Interviewer: The target is an SMI1/KNR4 family protein from Hyphomicrobiales, possibly just one domain of it.

Target sequence: MDNYPENLKPPQDEWGGIDKTQFSQWWATVKAQFPTVPDNVAQYWLHEHWGRSPYRYMASRRYAFELMQWETLRLKEIRSTWDNFHPAQAGCIEQGRKLVTEEQFGQLYPTGVYMKAHKNFPAPIIVLDNRDGHLNVDYPPIWDVPACFALIEGHSRFSIASYLRSIGGLGHSVDVWLMKKNPH

Starting minibinder: SEFEELLSIAKRFFEEDVEDLEKAYEEKGDDSEKNRRLFNYLLKQIFYDYRDPVKMIVKKEKGEYSEEEFLT

Predicted starting complex, target first:
Amino acid sequence: MDNYPENLKPPQDEWGGIDKTQFSQWWATVKAQFPTVPDNVAQYWLHEHWGRSPYRYMASRRYAFELMQWETLRLKEIRSTWDNFHPAQAGCIEQGRKLVTEEQFGQLYPTGVYMKAHKNFPAPIIVLDNRDGHLNVDYPPIWDVPACFALIEGHSRFSIASYLRSIGGLGHSVDVWLMKKNPH
Amino acid sequence: SEFEELLSIAKRFFEEDVEDLEKAYEEKGDDSEKNRRLFNYLLKQIFYDYRDPVKMIVKKEKGEYSEEEFLT
Repeated sequence: MDNYPENLKPPQDEWGGIDKTQFSQWWATVKAQFPTVPDNVAQYWLHEHWGRSPYRYMASRRYAFELMQWETLRLKEIRSTWDNFHPAQAGCIEQGRKLVTEEQFGQLYPTGVYMKAHKNFPAPIIVLDNRDGHLNVDYPPIWDVPACFALIEGHSRFSIASYLRSIGGLGHSVDVWLMKKNPH
Repeated sequence: SEFEELLSIAKRFFEEDVEDLEKAYEEKGDDSEKNRRLFNYLLKQIFYDYRDPVKMIVKKEKGEYSEEEFLT
């Protein structure tokens, strides 16, 4: 299994966070290593969430990214590491409910406030088309990922969206980066 | 205070999520190395989900808050 190169890691502050104003500078130095990764994907996945993503090693692989509008009902096809890929998505829905319905917590968690108001993601989630099960065979992660549409990045956004969908509070469609294995 | 109330809510949600995760792990009954790695990852994600509110409260008290920093 290839590892994400440590020498390409964005600088982190004392909280393990990222100074978002440094994206352009960082990306200019590493972009050549990620020729198939769109700027938006690099910004909101590799830069912003480097320390949190177990899937970041995939960015150096041959994957294509397509920005798509998915009908909201299709969110039910996505499987999240967060609830152990459970098809009922009950764990994600409950987590989304907590992030949205606790007024004081929602004020601390701007993503929930944004999504309730705008009925879409502040930045598109990243979804891998793993319906052929290739991830476990070609690029095995440190745990099994089922043959499904697998969530790569945006677990909090997806949880909030799952809750909002369940109560009719999400838009008709949402924006998704569909991540697909390139042929040779 | 508003700070103390927000911290209490975050602590409650953290404890609930950890308890739910532990129950799901026990029910699965799979002690494989891969499953232990998944459990540890999920525990870290629960921690990160509730660290951001604490960081935001601290930054608000210091006058360093930026909504954009915490949006996503």

Designer: All structures and binding outcomes here are computed predictions, and none has been checked by experiment.

Interviewer: What does K34H, in the binder's second helix, do?

Designer: Predicted binding is weaker than for the starting design. Histidine is shorter than lysine and mostly uncharged, but neither design settles into a reliable position on the target, so contacts cannot explain the difference.

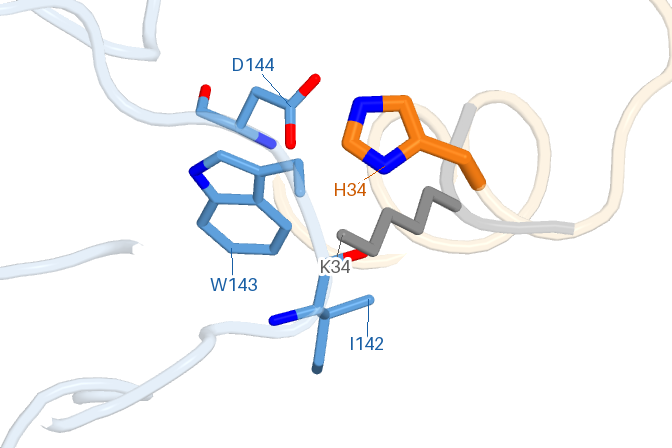
Binder change K34H near target I142, W143 and D144, with the old side chain gray, the new one orange and target residues blue. In every panel, a dashed line is a polar contact in that particular model; the discussion ignores those that don't recur across predictions.

Interviewer: How about Y41R+L71A?

Designer: The predicted effect is negative. An aromatic ring in the second helix becomes a flexible, charged side chain, and a leucine in the tail is trimmed. Placement stays uncertain, and neither change can be blamed alone.

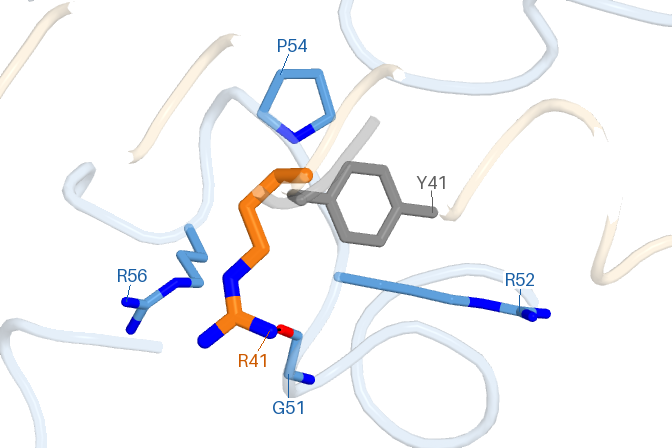
Y41R with target G51, R52, P54 and R56, the old binder laid onto the new pose.

Interviewer: And Y50F, also in the second helix?

Designer: It gives a predicted loss. Only the tyrosine's hydroxyl is removed, and with no dependable binding arrangement before or after, I cannot name a partner for it.

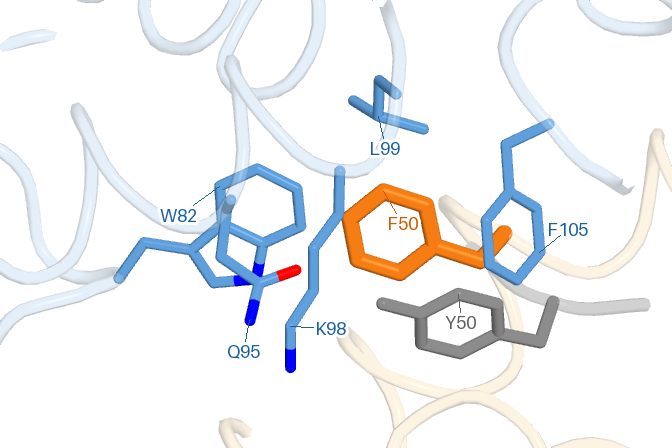
Y50F with target W82, Q95, K98, L99 and F105.

Interviewer: What about Y50L?

Designer: Predicted binding is weaker here too. Leucine keeps the position hydrophobic but gives up both ring and hydroxyl. The binder's placement is still unresolved, and the starting design remains the current lead.

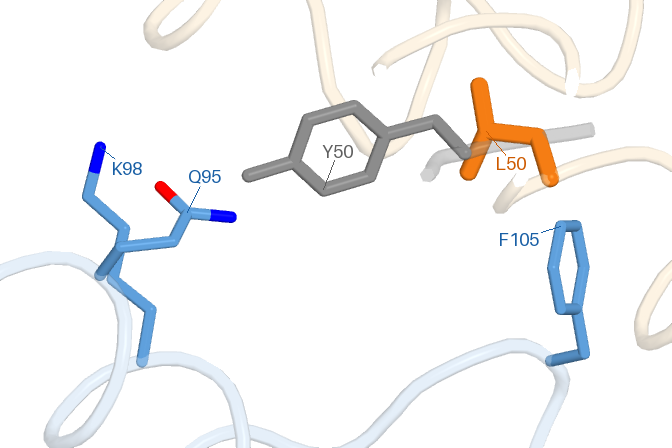
Y50L with target Q95, K98 and F105.

Interviewer: What happens with R37N+K60H?

Designer: This mutant brings a predicted gain, and the binder now takes a defined position. In the second helix, its N37 rests against target I142 and hydrogen bonds to that residue's backbone. H60, toward the far end of the helix, has no lasting target contact. A short amide suits an exposed backbone group, so N37 is the likelier contributor, though the changes are not separated. Both carry forward into the current lead.

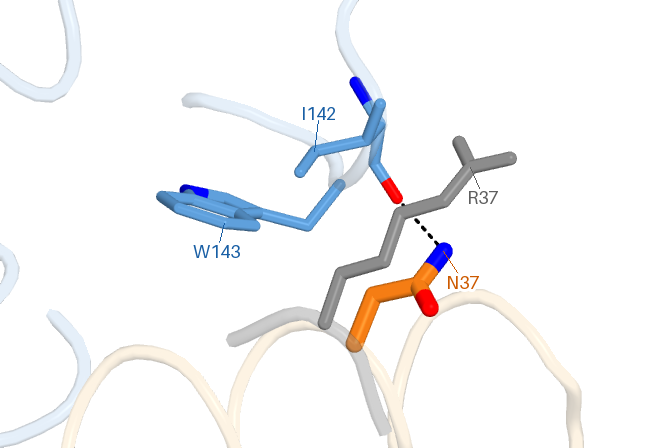
R37N with target I142 and W143.

Interviewer: What does E5Q do in the first helix?

Designer: Its predicted effect is positive. Binder E5 hydrogen bonds to target Q104, whereas Q5 only grazes it in this model, so the contacts do not account for the gain. Removing a negative charge from an acidic binder might help, but that is conjecture. E5Q joins the current lead.

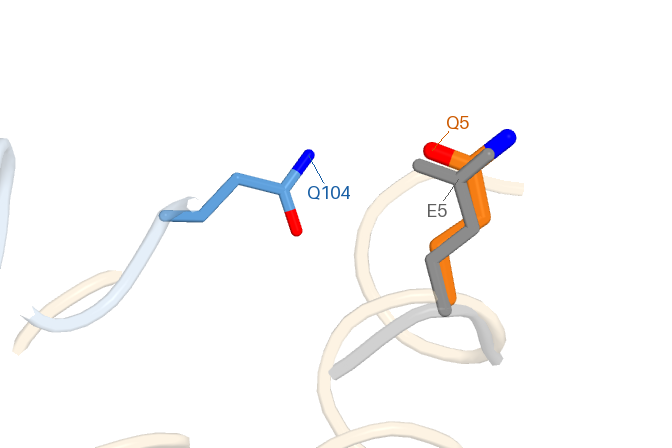
E5Q with target Q104.

Interviewer: How does Y50F fare on this background?

Designer: Predicted binding is much weaker. In the current lead, binder Y50 lies against target Q95 and L99, and with phenylalanine the binder has no reliable placement. The hydroxyl may suit this partly polar spot, which would fit the earlier losses with both phenylalanine and leucine.

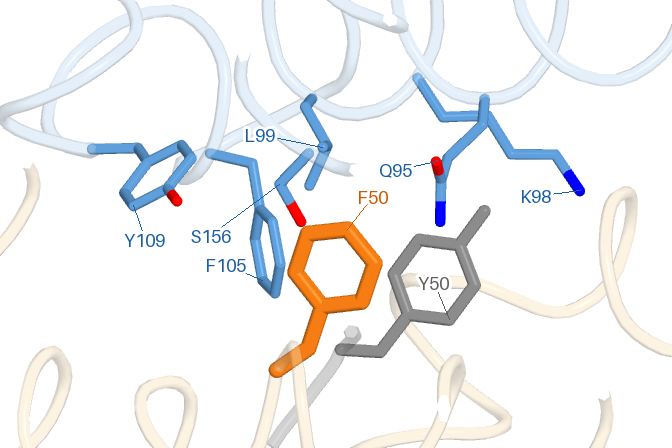
Y50F with target Q95, K98, L99, F105, Y109 and S156, the mutant laid onto the earlier design's pose.

Interviewer: And N37L?

Designer: That is a large predicted loss, and the binding arrangement becomes uncertain. Leucine is close to asparagine in size, but its side chain cannot hydrogen bond to the backbone of target I142. I infer that hydrophobic contact alone is not enough here.

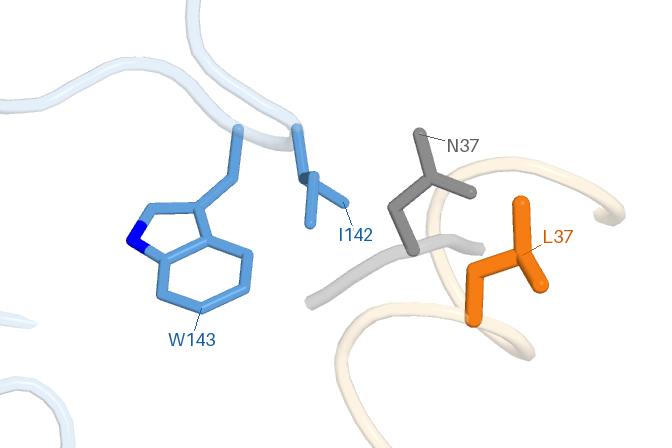
N37L with target I142 and W143.

Interviewer: What about F70I, in the tail?

Designer: The predicted effect is strongly negative. Binder F70 sits against target P110, and the isoleucine mutant has no trustworthy pose. Aromatic faces stack well on proline rings, which a branched side chain may be unable to imitate.

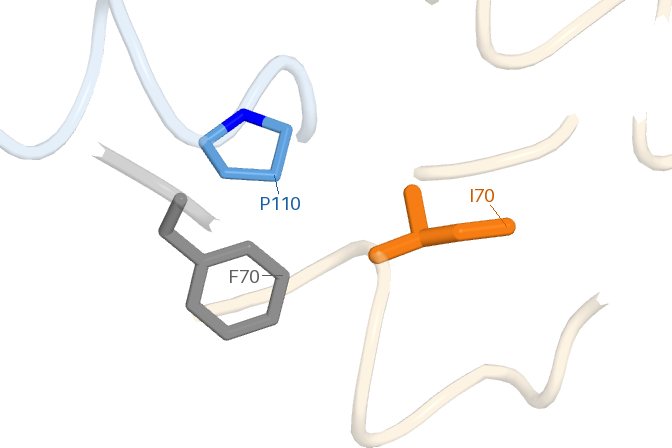
F70I with target P110, the mutant laid onto the earlier design's pose.

Interviewer: What comes of E2A+N37A?

Designer: Predicted binding falls sharply, and the binder's position is no longer clear. Its E2, in the first helix, only brushes target L108, while N37 holds the backbone of target I142. Losing the amide is the more plausible cause, given N37L, but E2A may contribute.

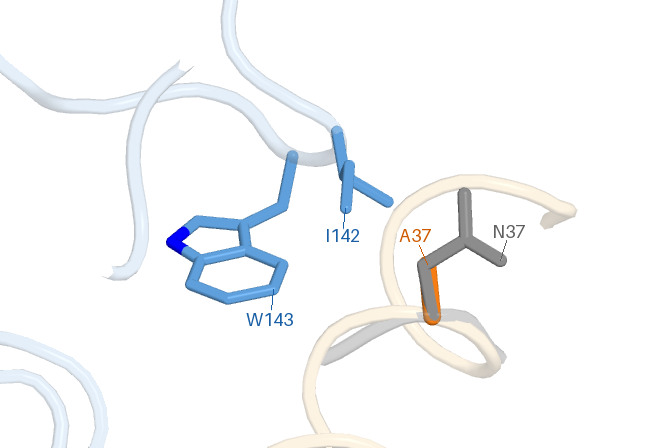
N37A with target I142 and W143.

Interviewer: How does Y41F do?

Designer: It produces a large predicted loss. Binder Y41 nestles against target P54, T81 and W143. Phenylalanine keeps the ring, yet no dependable pose remains. That points to a role for the hydroxyl, although the current lead shows no hydrogen bond from it to the target.

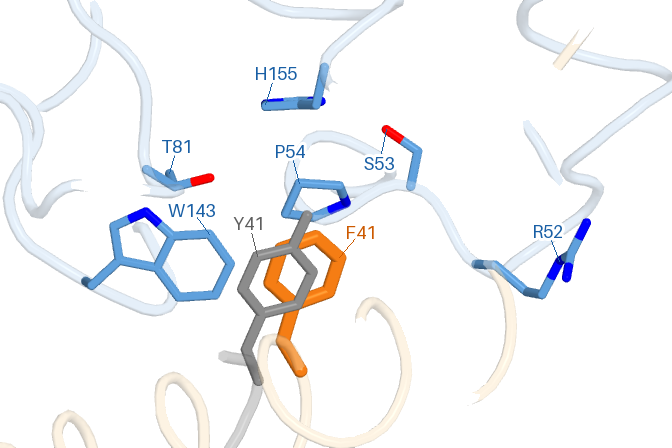
Y41F with target R52, S53, P54, T81, W143 and H155.

Interviewer: And L38F, a turn back along that helix?

Designer: Predicted binding is far weaker. Binder L38 leans on target W143, and with phenylalanine the complex is poorly defined. The larger, stiffer ring may not fit the space beside the tryptophan.

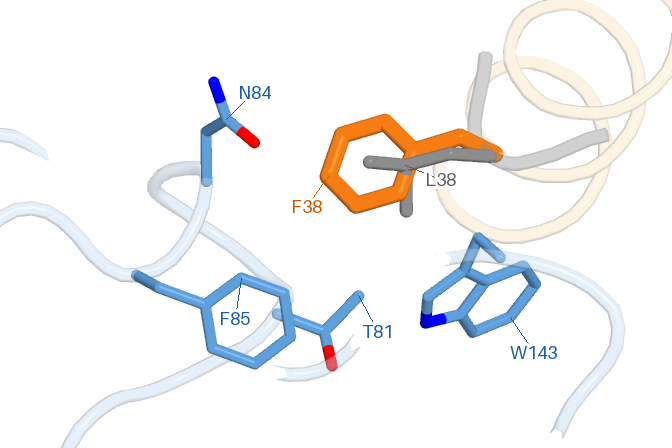
L38F with target T81, N84, F85 and W143.

Interviewer: What does F70L do?

Designer: The result is a large predicted loss, again without a settled pose. Leucine branches differently from isoleucine, yet neither substitutes for binder F70 against target P110. Together they suggest that the ring's size or flatness matters more than hydrophobicity alone.

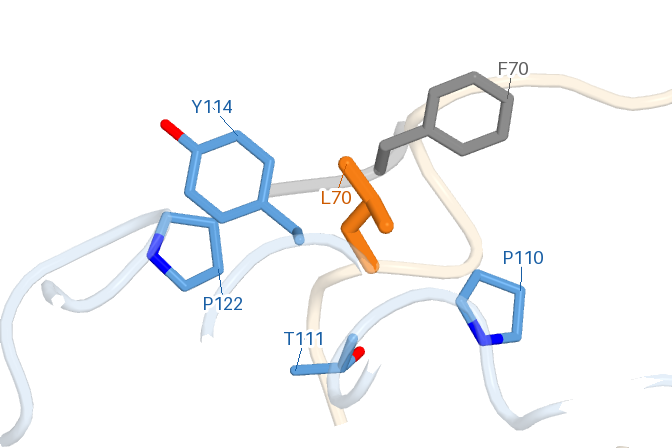
F70L with target P110, T111, Y114 and P122.

Interviewer: How about N37F+H60M?

Designer: The predicted effect is heavily negative, and the placement becomes unreliable. Phenylalanine cannot replace binder N37's hydrogen bond to the target I142 backbone, consistent with the leucine and alanine mutants. But binder H60 touches target P110 in the current lead, so replacing it could also cost something.

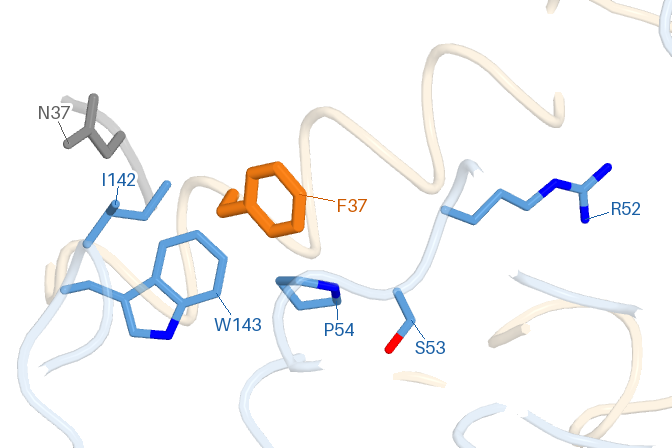
N37F with target R52, S53, P54, I142 and W143, the mutant laid onto the earlier design's pose.

Interviewer: What happens with P53Y, in the second helix?

Designer: Predicted binding is much stronger. Binder P53 touches target F105 and Y109, and tyrosine keeps those partners while also reaching L99. The larger ring probably fills this hydrophobic patch better, and removing proline restores a backbone NH that may steady the helix.

Elsewhere, binder Y41 gains a hydrogen bond to the backbone of target R52, and binder Q45 bonds to that arginine through both backbone and side chain. Binder T72 loses contact with target Y44. This mutant becomes the current lead.

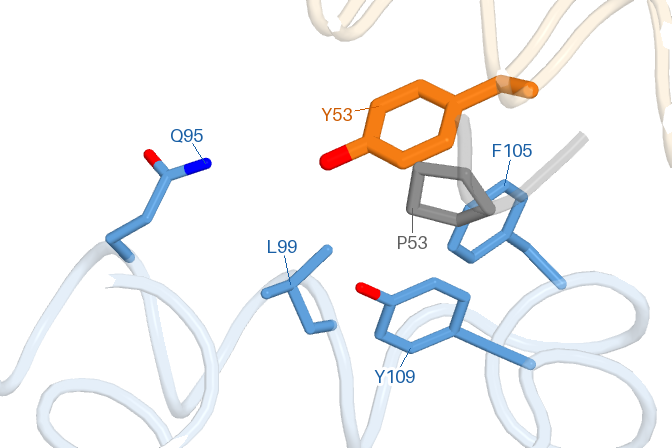
P53Y with target Q95, L99, F105 and Y109.

Interviewer: And D49F, in the same helix?

Designer: It brings a large predicted loss. Binder D49 forms a salt bridge with target R52, while F49 instead lies against L99, F105 and Y109, the patch that binder Y53 uses in the current lead. Binder Q45 picks up target W82, and M56 picks up P110.

However, binder R51 now sits near the like charge of target R52. In the binder's first helix, L6 and I9 leave target F105, and R12 loses its salt bridge to target E102. The new packing seems a poor trade for the charge pairing and the first helix's grip.

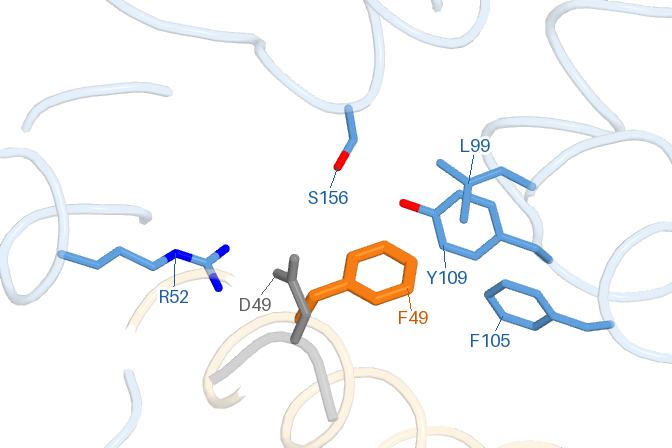
D49F with target R52, L99, F105, Y109 and S156.

Interviewer: What about K34E?

Designer: Predicted binding is far weaker. Binder K34 lies along target W143 and forms a salt bridge with D144, whereas E34 only skims I142. The binder shifts, so that its Q5 loses a hydrogen bond to target Q104 and its L6 leaves Q104 and L108. Glutamate is probably repelled by D144. A need for positive charge here would also fit the loss with histidine.

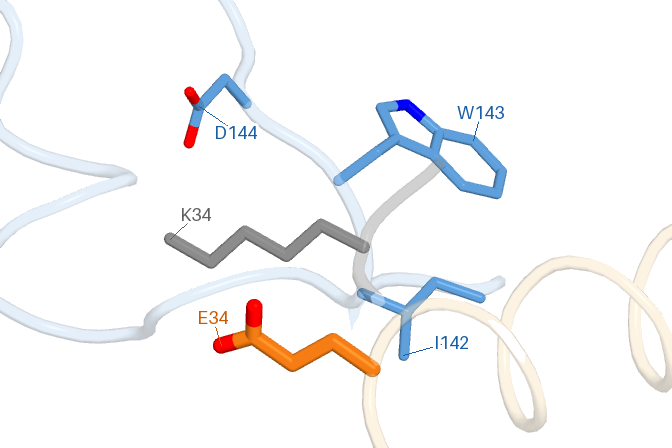
K34E with target I142, W143 and D144.

Interviewer: What does I9F+T72W do?

Designer: The predicted effect is strongly negative. In the first helix, F9 keeps the contact I9 has with target F105 and adds Q104. At the tail's end, W72 keeps the backbone hydrogen bond T72 makes to target T111 but loses the one to R157.

Binder M56 gains target P110, but binder Y53 leaves L99, Y65 leaves L108, and L71 loses its backbone bond to target K20. The extra bulk may unseat the tail and nearby packing, though I cannot assign that to either change.

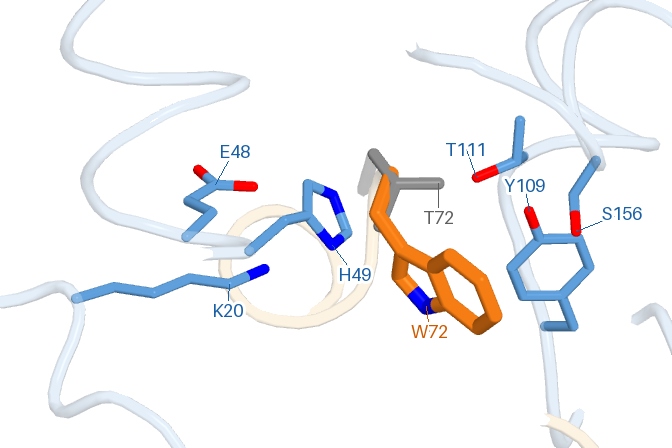
T72W with target K20, E48, H49, Y109, T111 and S156.

Interviewer: Which design comes out best overall?

Designer: The one carrying E5Q+R37N+P53Y+K60H. Its predicted binding is much stronger than the starting design's, and its modelled interface is well defined. In this model, binder Q5 does hydrogen bond to target Q104, and binder H60 rests on target L108.

Final sequence: SEFEQLLSIAKRFFEEDVEDLEKAYEEKGDDSEKNRNLFNYLLKQIFYDYRDYVKMIVKHEKGEYSEEEFLT

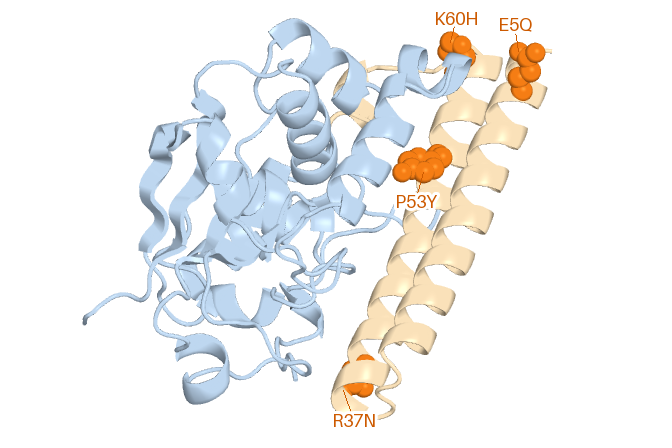
The whole final complex, with the target pale blue, the binder pale orange and side chains that differ from the start as orange spheres.

Interviewer: So what does this target want from a binder?

Designer: The predictions favor broad coverage of the target's hydrophobic patch at L99, F105, L108 and Y109. Binder Y53 is the best-supported contributor, joined by L6, I9, F13 and M56. At the patch's edge, binder R12 pairs with target E102, and binder E16 and D17 pair with K98.

Around target I142, W143 and D144, they favor a positive side chain at binder position 34, a short amide at 37 and a leucine-sized group at 38. Tyrosine is preferred at binder position 41, and at 50 before P53Y, although Y50 has no clear target contact in the final model.

Target R52 is met by the binder's acidic D49 and D52 and by hydrogen bonds from Y41 and Q45. Binder R51, V54, K55 and V58 cover target W15. In the tail, the predictions favor an aromatic ring at binder position 70 against target P110, with the neighboring backbone bonding to target K20, T111 and R157.

They disfavor trading polar partners for hydrophobic bulk, stripping those tyrosine hydroxyls, placing an acid near target D144, and enlarging binder position 38, or 9 and 72 together. The added ring that brings a predicted gain is the one at binder position 53, which extends an existing hydrophobic contact without giving up a polar one.